Antibody Fv variants against a Mop domain-containing protein

Target, a Mop domain-containing protein: MQISARNTLQGQVTSLKLGDVEAEVTLRIEDGVEITATITRASAERLGLAEGKVAHAVIKASDVMIAVGD

Starting Fv, with VH and VL each numbered sequentially: VH: EVKLVESGGGLVKPGGSLKLSCAASGFTFSQAFMSWVRQTPEKRLEWVATITLSGSKTYSLDSVKGRFTFFRDNARNTLYLQMSSLRSEDTAMYFCSRYSALTGFSYWGQGTLVTVSS VL: DVLMTQTPLSLPVGLGDQASISCRSSQSLDDGLTSNFLEWYLQKPGQSPKLLIYKTSSRASGVPDRFSGSGSGTDFTLKISRVEAEDLGVYYCFQHYHDPRTFGGGTKLEIK

Backbone model:
């Protein structure tokens, strides 16, 4: 499978919360760094997501915000 | 300093049972996936199981399913392996390891020897 | 089960020589996005294994830069640019893309 997104971050599922319609998935990208996504429940099931599984956070470059602290 | 200390190994007859323990310190145990890896007398390494942060799910070899039970006590920083219906092929040094699919088996204990012999 | 074949089984070297160890998997370790499911471990005599390389080419903390990992798909290599006495022992590759996760059979690095 090929995709156009420039940001692909390999992670390990640390939390999977299944609701009726949607699922909240948390990926550990490295110690102290996590990304949380909300996807449909159907997609979480189709992807076979479970705690401990490897998955990738795929983020379109235009959806990334950059901040600088004071 | 990360420290993992296995215990509970010993000599047991086929069909017997043993309970292994792994005492952990030096890291936040509840935030670590934990694994059992064993080394046979022939020095072959074999992944046995990985248990999730809360212990809600365990991934393991099919050959140990129904015979080995994996669990953890996050309040006591201890990983457990309850073995039953032991077979001669289960003879190995059993290692406890902190594991991440992102950084591997980064810390290993010294191992505890399980010998299954009639 | 994915078979991990290491060659050579025994690798005698002189101190200061380059060493190269091959690990081949019976199935691809690419998930369509990465080939970051291959690790290398060193077990010195009388010790537990220690992580050397993760994600195919990333060195673990404290591992000298004379160790390098490379490869993708089914073919992976560990190189040691200048072997030192502390490098002797048995090297294992490990894949965790396919369950059950599996180790290679080991390569013994020894002084000739």
């Amino acid at each position: 499978m090929q995709i156009s997104a420039r940001n692909t971050l390999q992670g390990q599922v640390t939390s999977l919360k299944l609701g009726d319609v949607e699922a909240e998935v948390t990926l550990r990208i490295e110690d102290g760094v996590e990304i949380t996504a909300t996807i449909t429940r159907a997609s979480a099931e189709r992807l076979g997501l479970a705690e401990g599984k490897v998955a990738h956070a795929v983020i379109k470059a235009s959806d990334v915000m950059i901040a600088v602290g004071d | 300093e990360v420290k993992l200390v296995e215990s509970g190994g010993g000599l047991v007859k086929p069909g017997g049972s043993l309970k292994l323990s792994c005492a952990a310190s030096g890291f936040t145990f509840s935030q670590a996936f934990m694994s059992w890896v064993r080394q046979t007398p022939e020095k072959r390494l074999e992944w046995v199981a990985t248990i999730t942060l809360s212990g809600s799910k365990t991934y393991s070899l099919d050959s140990v399913k129904g015979r080995f039970t994996f669990f953890r006590d996050n309040a006591r920083n201890t990983l457990y392996l309850q073995m039953s219906s032991l077979r001669s092929e289960d003879t190995a040094m059993y290692f406890c390891s902190r594991y991440s699919a992102l950084t591997g088996f980064s810390y290993w204990g010294q191992g505890t020897l399980v010998t299954v012999s009639s | 089960d994915v078979l991990m074949t290491q060659t050579p089984l025994s690798l005698p070297v002189g101190l200061g020589d380059q060493a190269s160890i091959s690990c081949r998997s019976s199935q691809s370790l690419d998930d369509g996005l990465t080939s970051n499911f291959l690790e290398w471990y060193l077990q010195k005599p009388g010790q537990s294994p220690k992580l050397l390389i993760y994600k195919t080419s990333s060195r673990a903390s404290g591992v000298p830069d004379r160790f390098s990992g490379s490869g993708s798909g089914t073919d992976f290599t560990l190189k040691i640019s200048r072997v030192e006495a502390e490098d002797l022992g048995v090297y294992y590759c490990f894949q965790h893309y396919h369950d059950p996760r599996t180790f290679g059979g080991g390569t013994k690095l020894e002084i000739k």

All structures and effects described here were computed, not measured, and remain unverified predictions.

The first variant, VL T34K in CDR-L1, was predicted to be neutral. The threonine had only grazed target Q10 and H56, and the lysine grazed Q10 alone, suggesting a peripheral position. Neighbouring VL S35 gained hydrogen bonds to both target residues without a net benefit. The starting design remained the reference, meaning the best design so far, on which each variant was built.

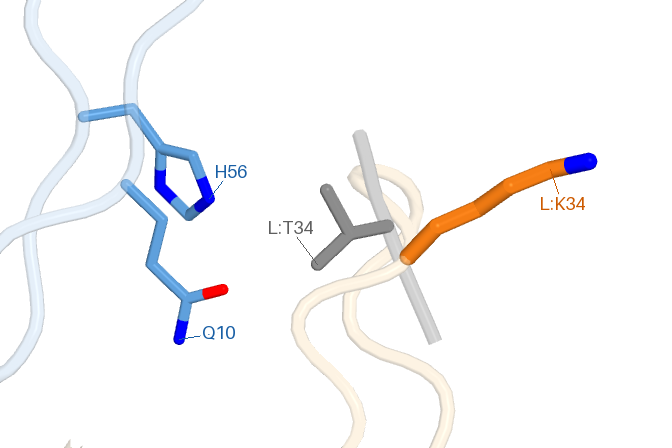
VL T34K near target Q10 and H56, with the old side chain gray, the new one orange and target residues blue. In every panel, a dashed line is a polar contact in that particular model; the description keeps to bonds found in a majority of the models.

VH F33L + VL L33R gave a large predicted loss. VH F33, in CDR-H1, had rested on target Q12, T14 and G52, and VL L33, in CDR-L1, on target H56. The variant could not be placed reliably, so its contacts were unknown. Removing a flat ring or putting a charge at a packing position could each have been responsible.

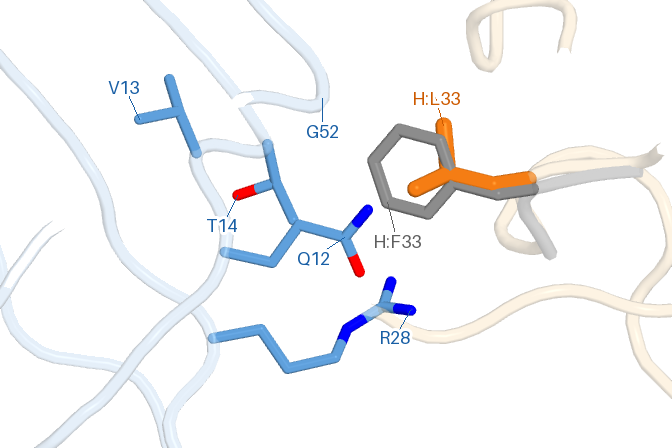
VH F33L, overlaid on the earlier design's pose, with target Q12, T14 and G52.

With VH T52V + VL L33F, predicted binding improved. In CDR-H2, valine lay against target E51 as the similarly shaped threonine had, while VH K57 eased away from target A50. The VL phenylalanine kept the contact with target H56 and also reached M1, T8 and V58. A broad ring covering this partly nonpolar patch was the likelier source of the gain, although neither replacement was tested alone. Both were carried into the new reference.

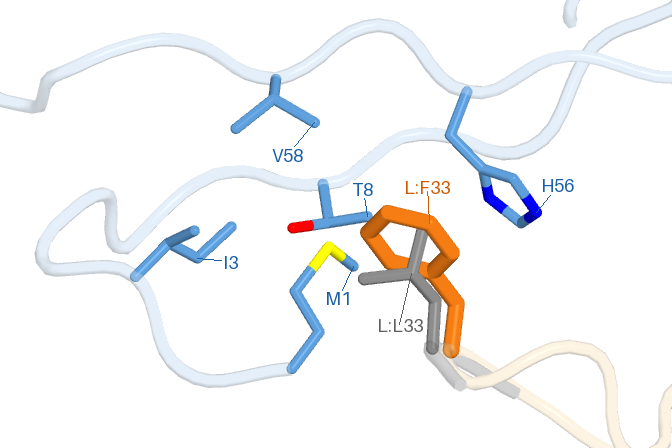
VL L33F with target M1, T8, H56 and V58.

VH Y59E + VL F33Y made the modelled interaction much weaker. VH Y59, in CDR-H2, had hydrogen-bonded to the backbone of target E51 and lain against K53. Glutamate, shorter and possibly repelled by E51, made no lasting contact. The VL tyrosine retained target T8, H56 and V58 but lost M1, so both sites gave something up.

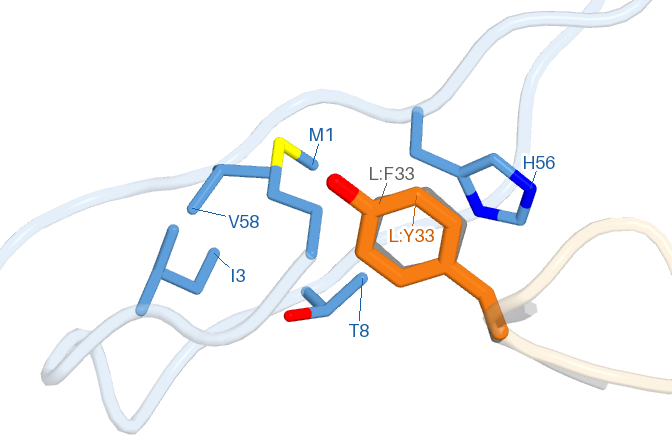
VL F33Y with target M1, T8, H56 and V58.

VH Y59I on its own was predicted to be deleterious. Isoleucine has neither the reach nor the hydroxyl of tyrosine, and it replaced neither the hydrogen bond to target E51 nor the packing on K53. Hydrophobicity alone was apparently insufficient beside these charged residues.

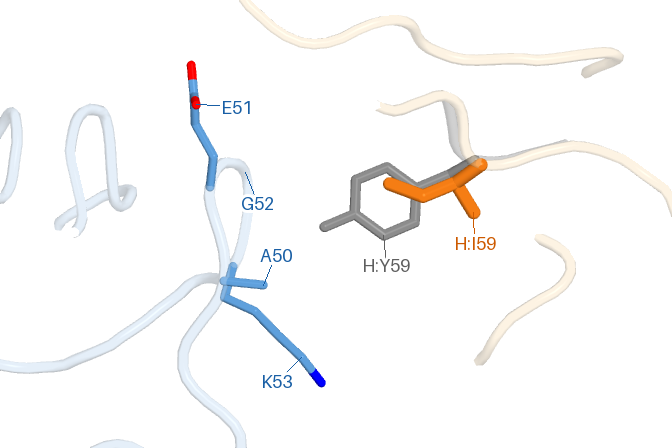
VH Y59I beside target E51, G52 and K53.

VH Y59N + VH Y99D left predicted binding essentially unchanged. Asparagine also gave up the contacts with target E51 and K53, and the aspartate in CDR-H3 lost the tyrosine's faint touch on target Q12. The contacts did not explain why this was tolerated. A small polar residue may suit VH 59 better than isoleucine, or the second replacement may have compensated. The reference was retained.

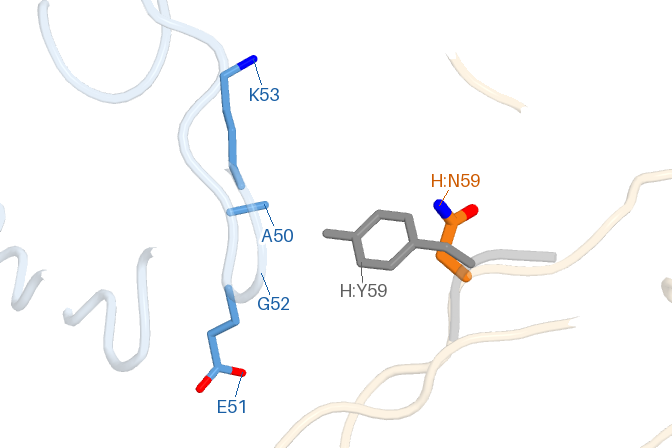
VH Y59N beside target E51, G52 and K53.

For VH K57E + VL F33Y, the result was a predicted loss. The CDR-H2 lysine had only skimmed target A50, and glutamate skimmed A50 and E51, bringing like charges near each other. The VL tyrosine again lost target M1, perhaps because its hydroxyl suited that nonpolar side chain poorly. Either change could have contributed.

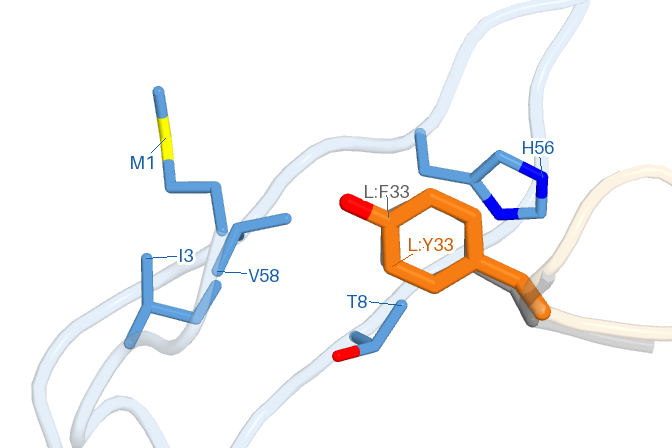
VL F33Y with target M1, T8, H56 and V58.

Predicted binding was reduced by VH A101V + VL F33L. In CDR-H3, valine still touched target Q12 and added V54, but the backbone hydrogen bond that alanine had made to Q12 disappeared. The branched side chain may have pushed the loop out of position. The VL leucine held target M1 and H56 while releasing T8 and V58.

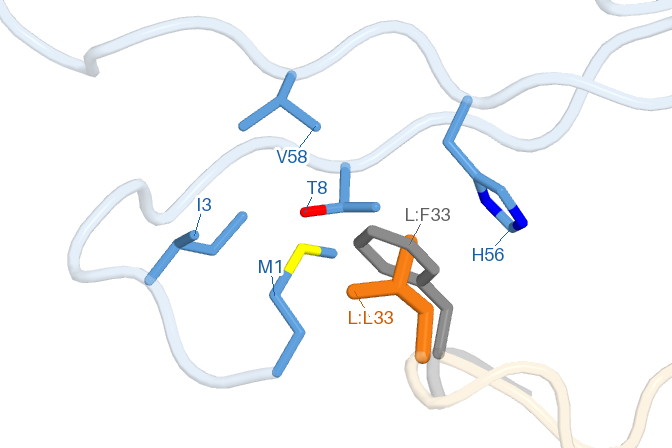
VL F33L with target M1, T8, H56 and V58.

The single replacement VL F37D, in CDR-L1, weakened the modelled interaction. Phenylalanine had covered V54 on a target strand, whereas aspartate hydrogen-bonded to target Q10, as did VL K55. VL F33 also lost target V58. The new polar contacts apparently did not make up for the lost hydrophobic packing.

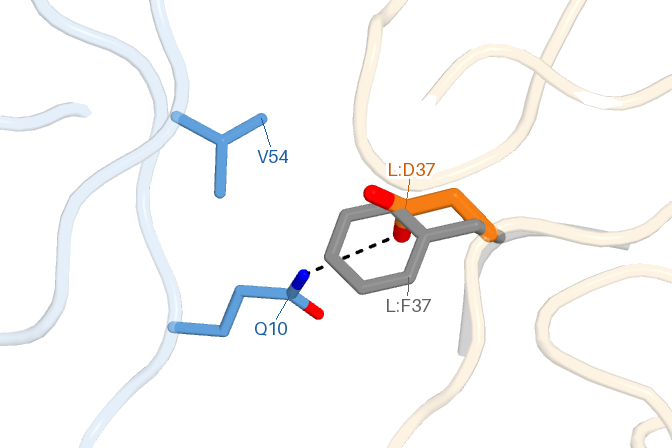
VL F37D with target Q10 and V54.

VH L102M + VL D31S was predicted to be deleterious. The CDR-H3 leucine had fitted against target Q10, G11 and I29, while the more flexible methionine shifted to G11 and Q12. In CDR-L1, serine only brushed target H56, to which aspartate had hydrogen-bonded. New contacts from VL T34 and VL F37 to target Q10 did not appear to offset these losses.

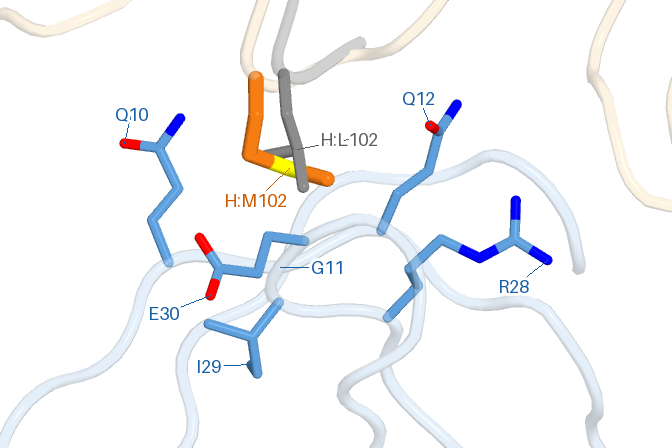
VH L102M with target Q10, G11, Q12 and I29.

VH Y99W produced a predicted gain. Tryptophan, like tyrosine, made only marginal contact with target Q12, but nearby VH L102 now also packed against target R28. The larger ring may have acted indirectly by supporting the shape of CDR-H3. This variant became the reference.

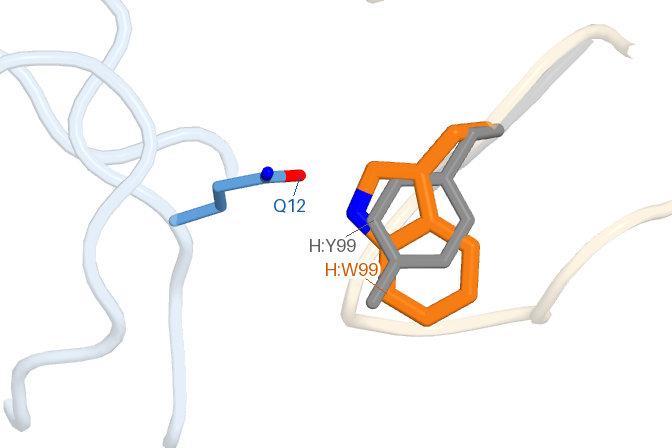
VH Y99W near target Q12.

With VH A101V + VL F33M, the modelled interaction got weaker. Valine again touched target V54 while losing the backbone hydrogen bond to Q12, and VH L102 lost target Q10. Methionine kept only target H56 from the patch that the VL ring had covered. VL R101 also came close to target K53, a potentially repulsive pairing of positive charges.

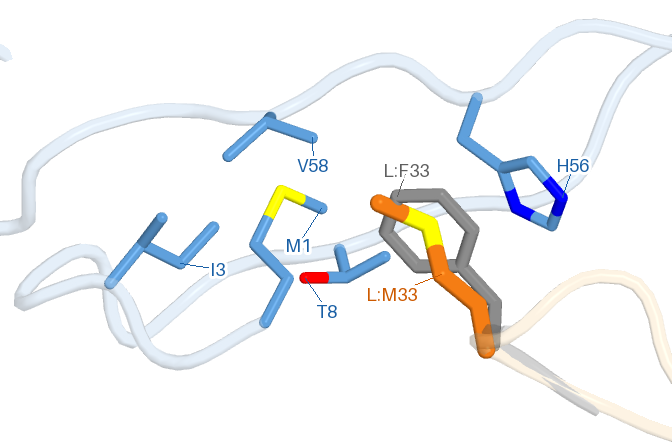
VL F33M with target M1, T8, H56 and V58.

VH Y59I + VL K55L sharply reduced predicted binding. Isoleucine again left target E51 and K53 unengaged, while in CDR-L2 both lysine and leucine merely grazed target Q10. VH L102 moved from target R28 and I29 to Q12 and V54, and VL D31 lost its hydrogen bond to target H56, although VL S35 gained one to Q10. The loss exceeded that of VH Y59I alone, hinting that VL K55 helped position the loops, though the reference had changed in between.

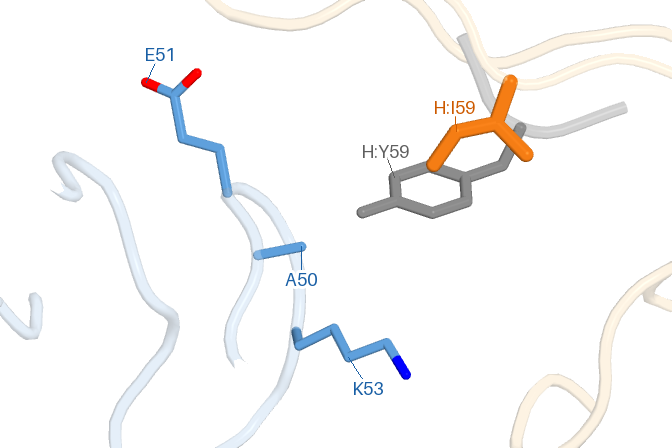
VH Y59I beside target A50, E51 and K53.

VH T28D + VH T103S was predicted to be neutral. These positions, in CDR-H1 and CDR-H3 respectively, made no persistent contact with the target before or after, which probably explained the tolerance. Neither replacement was kept.

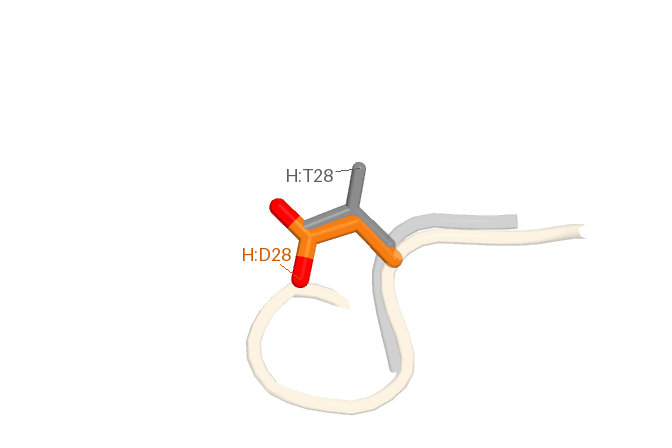
VH T28D, with no target residue near enough to be drawn.

A large predicted loss followed VL F33S + VL K55S. No dependable pose emerged, so new contacts could not be assigned. Serine is too small to span target M1, T8, H56 and V58 as the ring had, and removing the lysine near target Q10 may have added to the loss.

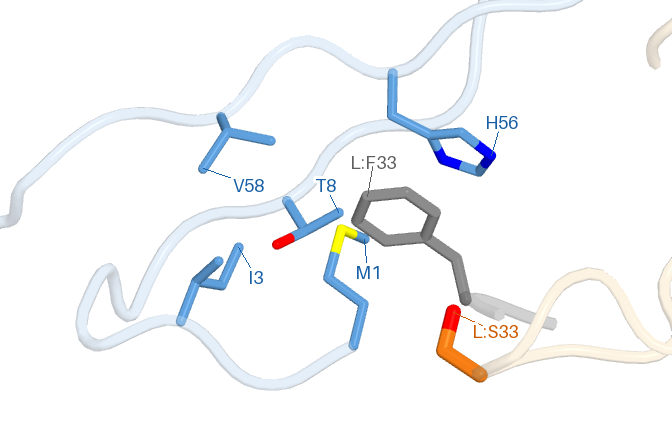
VL F33S, overlaid on the earlier design's pose, with target M1, T8, H56 and V58.

VH V52P + VL F37W was predicted to be strongly deleterious. Locally little was lost, as proline still touched target E51 and tryptophan kept V54 while adding Q10. VL S35 and VL K55 also gained hydrogen bonds to target Q10. However, VH L53 lost target T14, VH Y59 lost K53 and VH L102 lost R28. Proline may have distorted CDR-H2, or the bulkier ring may have shifted the whole Fv.

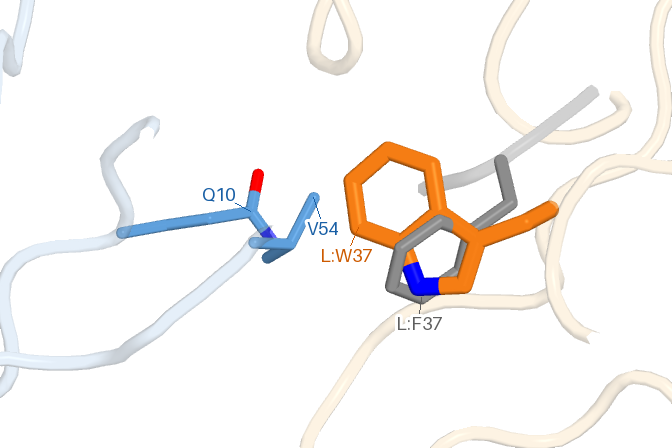
VL F37W with target Q10 and V54.

Under VH F33M + VL F33Y, predicted binding fell steeply. The VH ring had covered target Q12, T14, E51 and G52, and methionine kept only Q12 and G52. The VL tyrosine once more missed target M1. VH L53 lost target T14, VH L102 traded target R28 for Q12, and VL R101 approached the like-charged target K53. As with the earlier leucine, the result suggested that VH 33 needed a flat ring, though it was never changed alone.

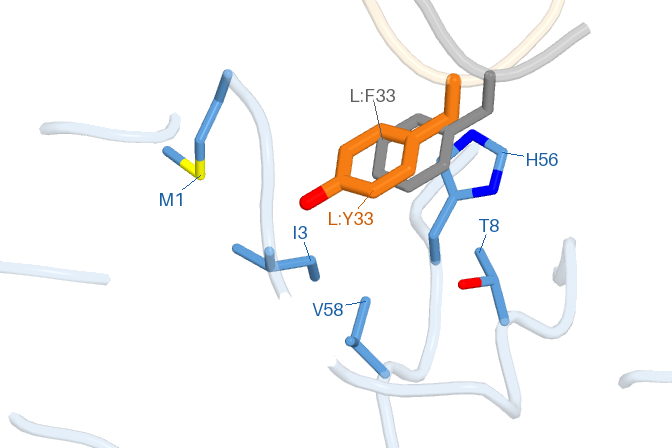
VL F33Y with target M1, T8, H56 and V58.

The best design overall carried VH T52V + VH Y99W + VL L33F. Its predicted binding was improved over the start, and its interface was modelled with moderate confidence.

Final Fv: VH: EVKLVESGGGLVKPGGSLKLSCAASGFTFSQAFMSWVRQTPEKRLEWVATIVLSGSKTYSLDSVKGRFTFFRDNARNTLYLQMSSLRSEDTAMYFCSRWSALTGFSYWGQGTLVTVSS VL: DVLMTQTPLSLPVGLGDQASISCRSSQSLDDGFTSNFLEWYLQKPGQSPKLLIYKTSSRASGVPDRFSGSGSGTDFTLKISRVEAEDLGVYYCFQHYHDPRTFGGGTKLEIK

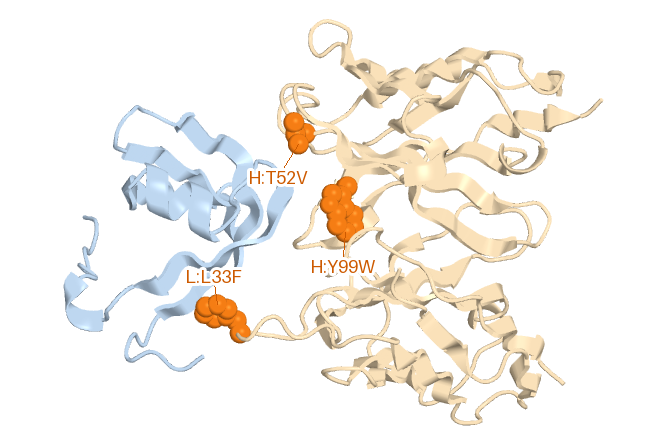
The final complex, with the target pale blue, the Fv pale orange and side chains differing from the start as orange spheres.

The predictions favored aromatic rings against the target's strands and adjoining loops: phenylalanine at VL 33 over target M1, T8, H56 and V58, at VL 37 over V54, and at VH 33 over Q12, T14, E51 and G52. In CDR-H3 they favored a small VH A101 with its backbone bonded to target Q12, VH L102 against target Q10, G11, R28 and I29, and a bulky VH W99 nearby. The target's E51 loop was met by VH V52, L53 and Y59, although asparagine at VH 59 was tolerated alongside VH Y99D. Polar support came from VH Q31 to target R28, VL D31 to target H56 and VL D99 to target K53.

The predictions disfavored aspartate at VL 37 and isoleucine at VH 59. On evidence from paired replacements only, they also argued against other side chains at either position 33, valine at VH 101, proline at VH 52, tryptophan at VL 37, glutamate near target E51 and removal of VL K55. Extra hydrogen bonds to target Q10 never accompanied a predicted gain, and preserving the close packing appeared to matter more.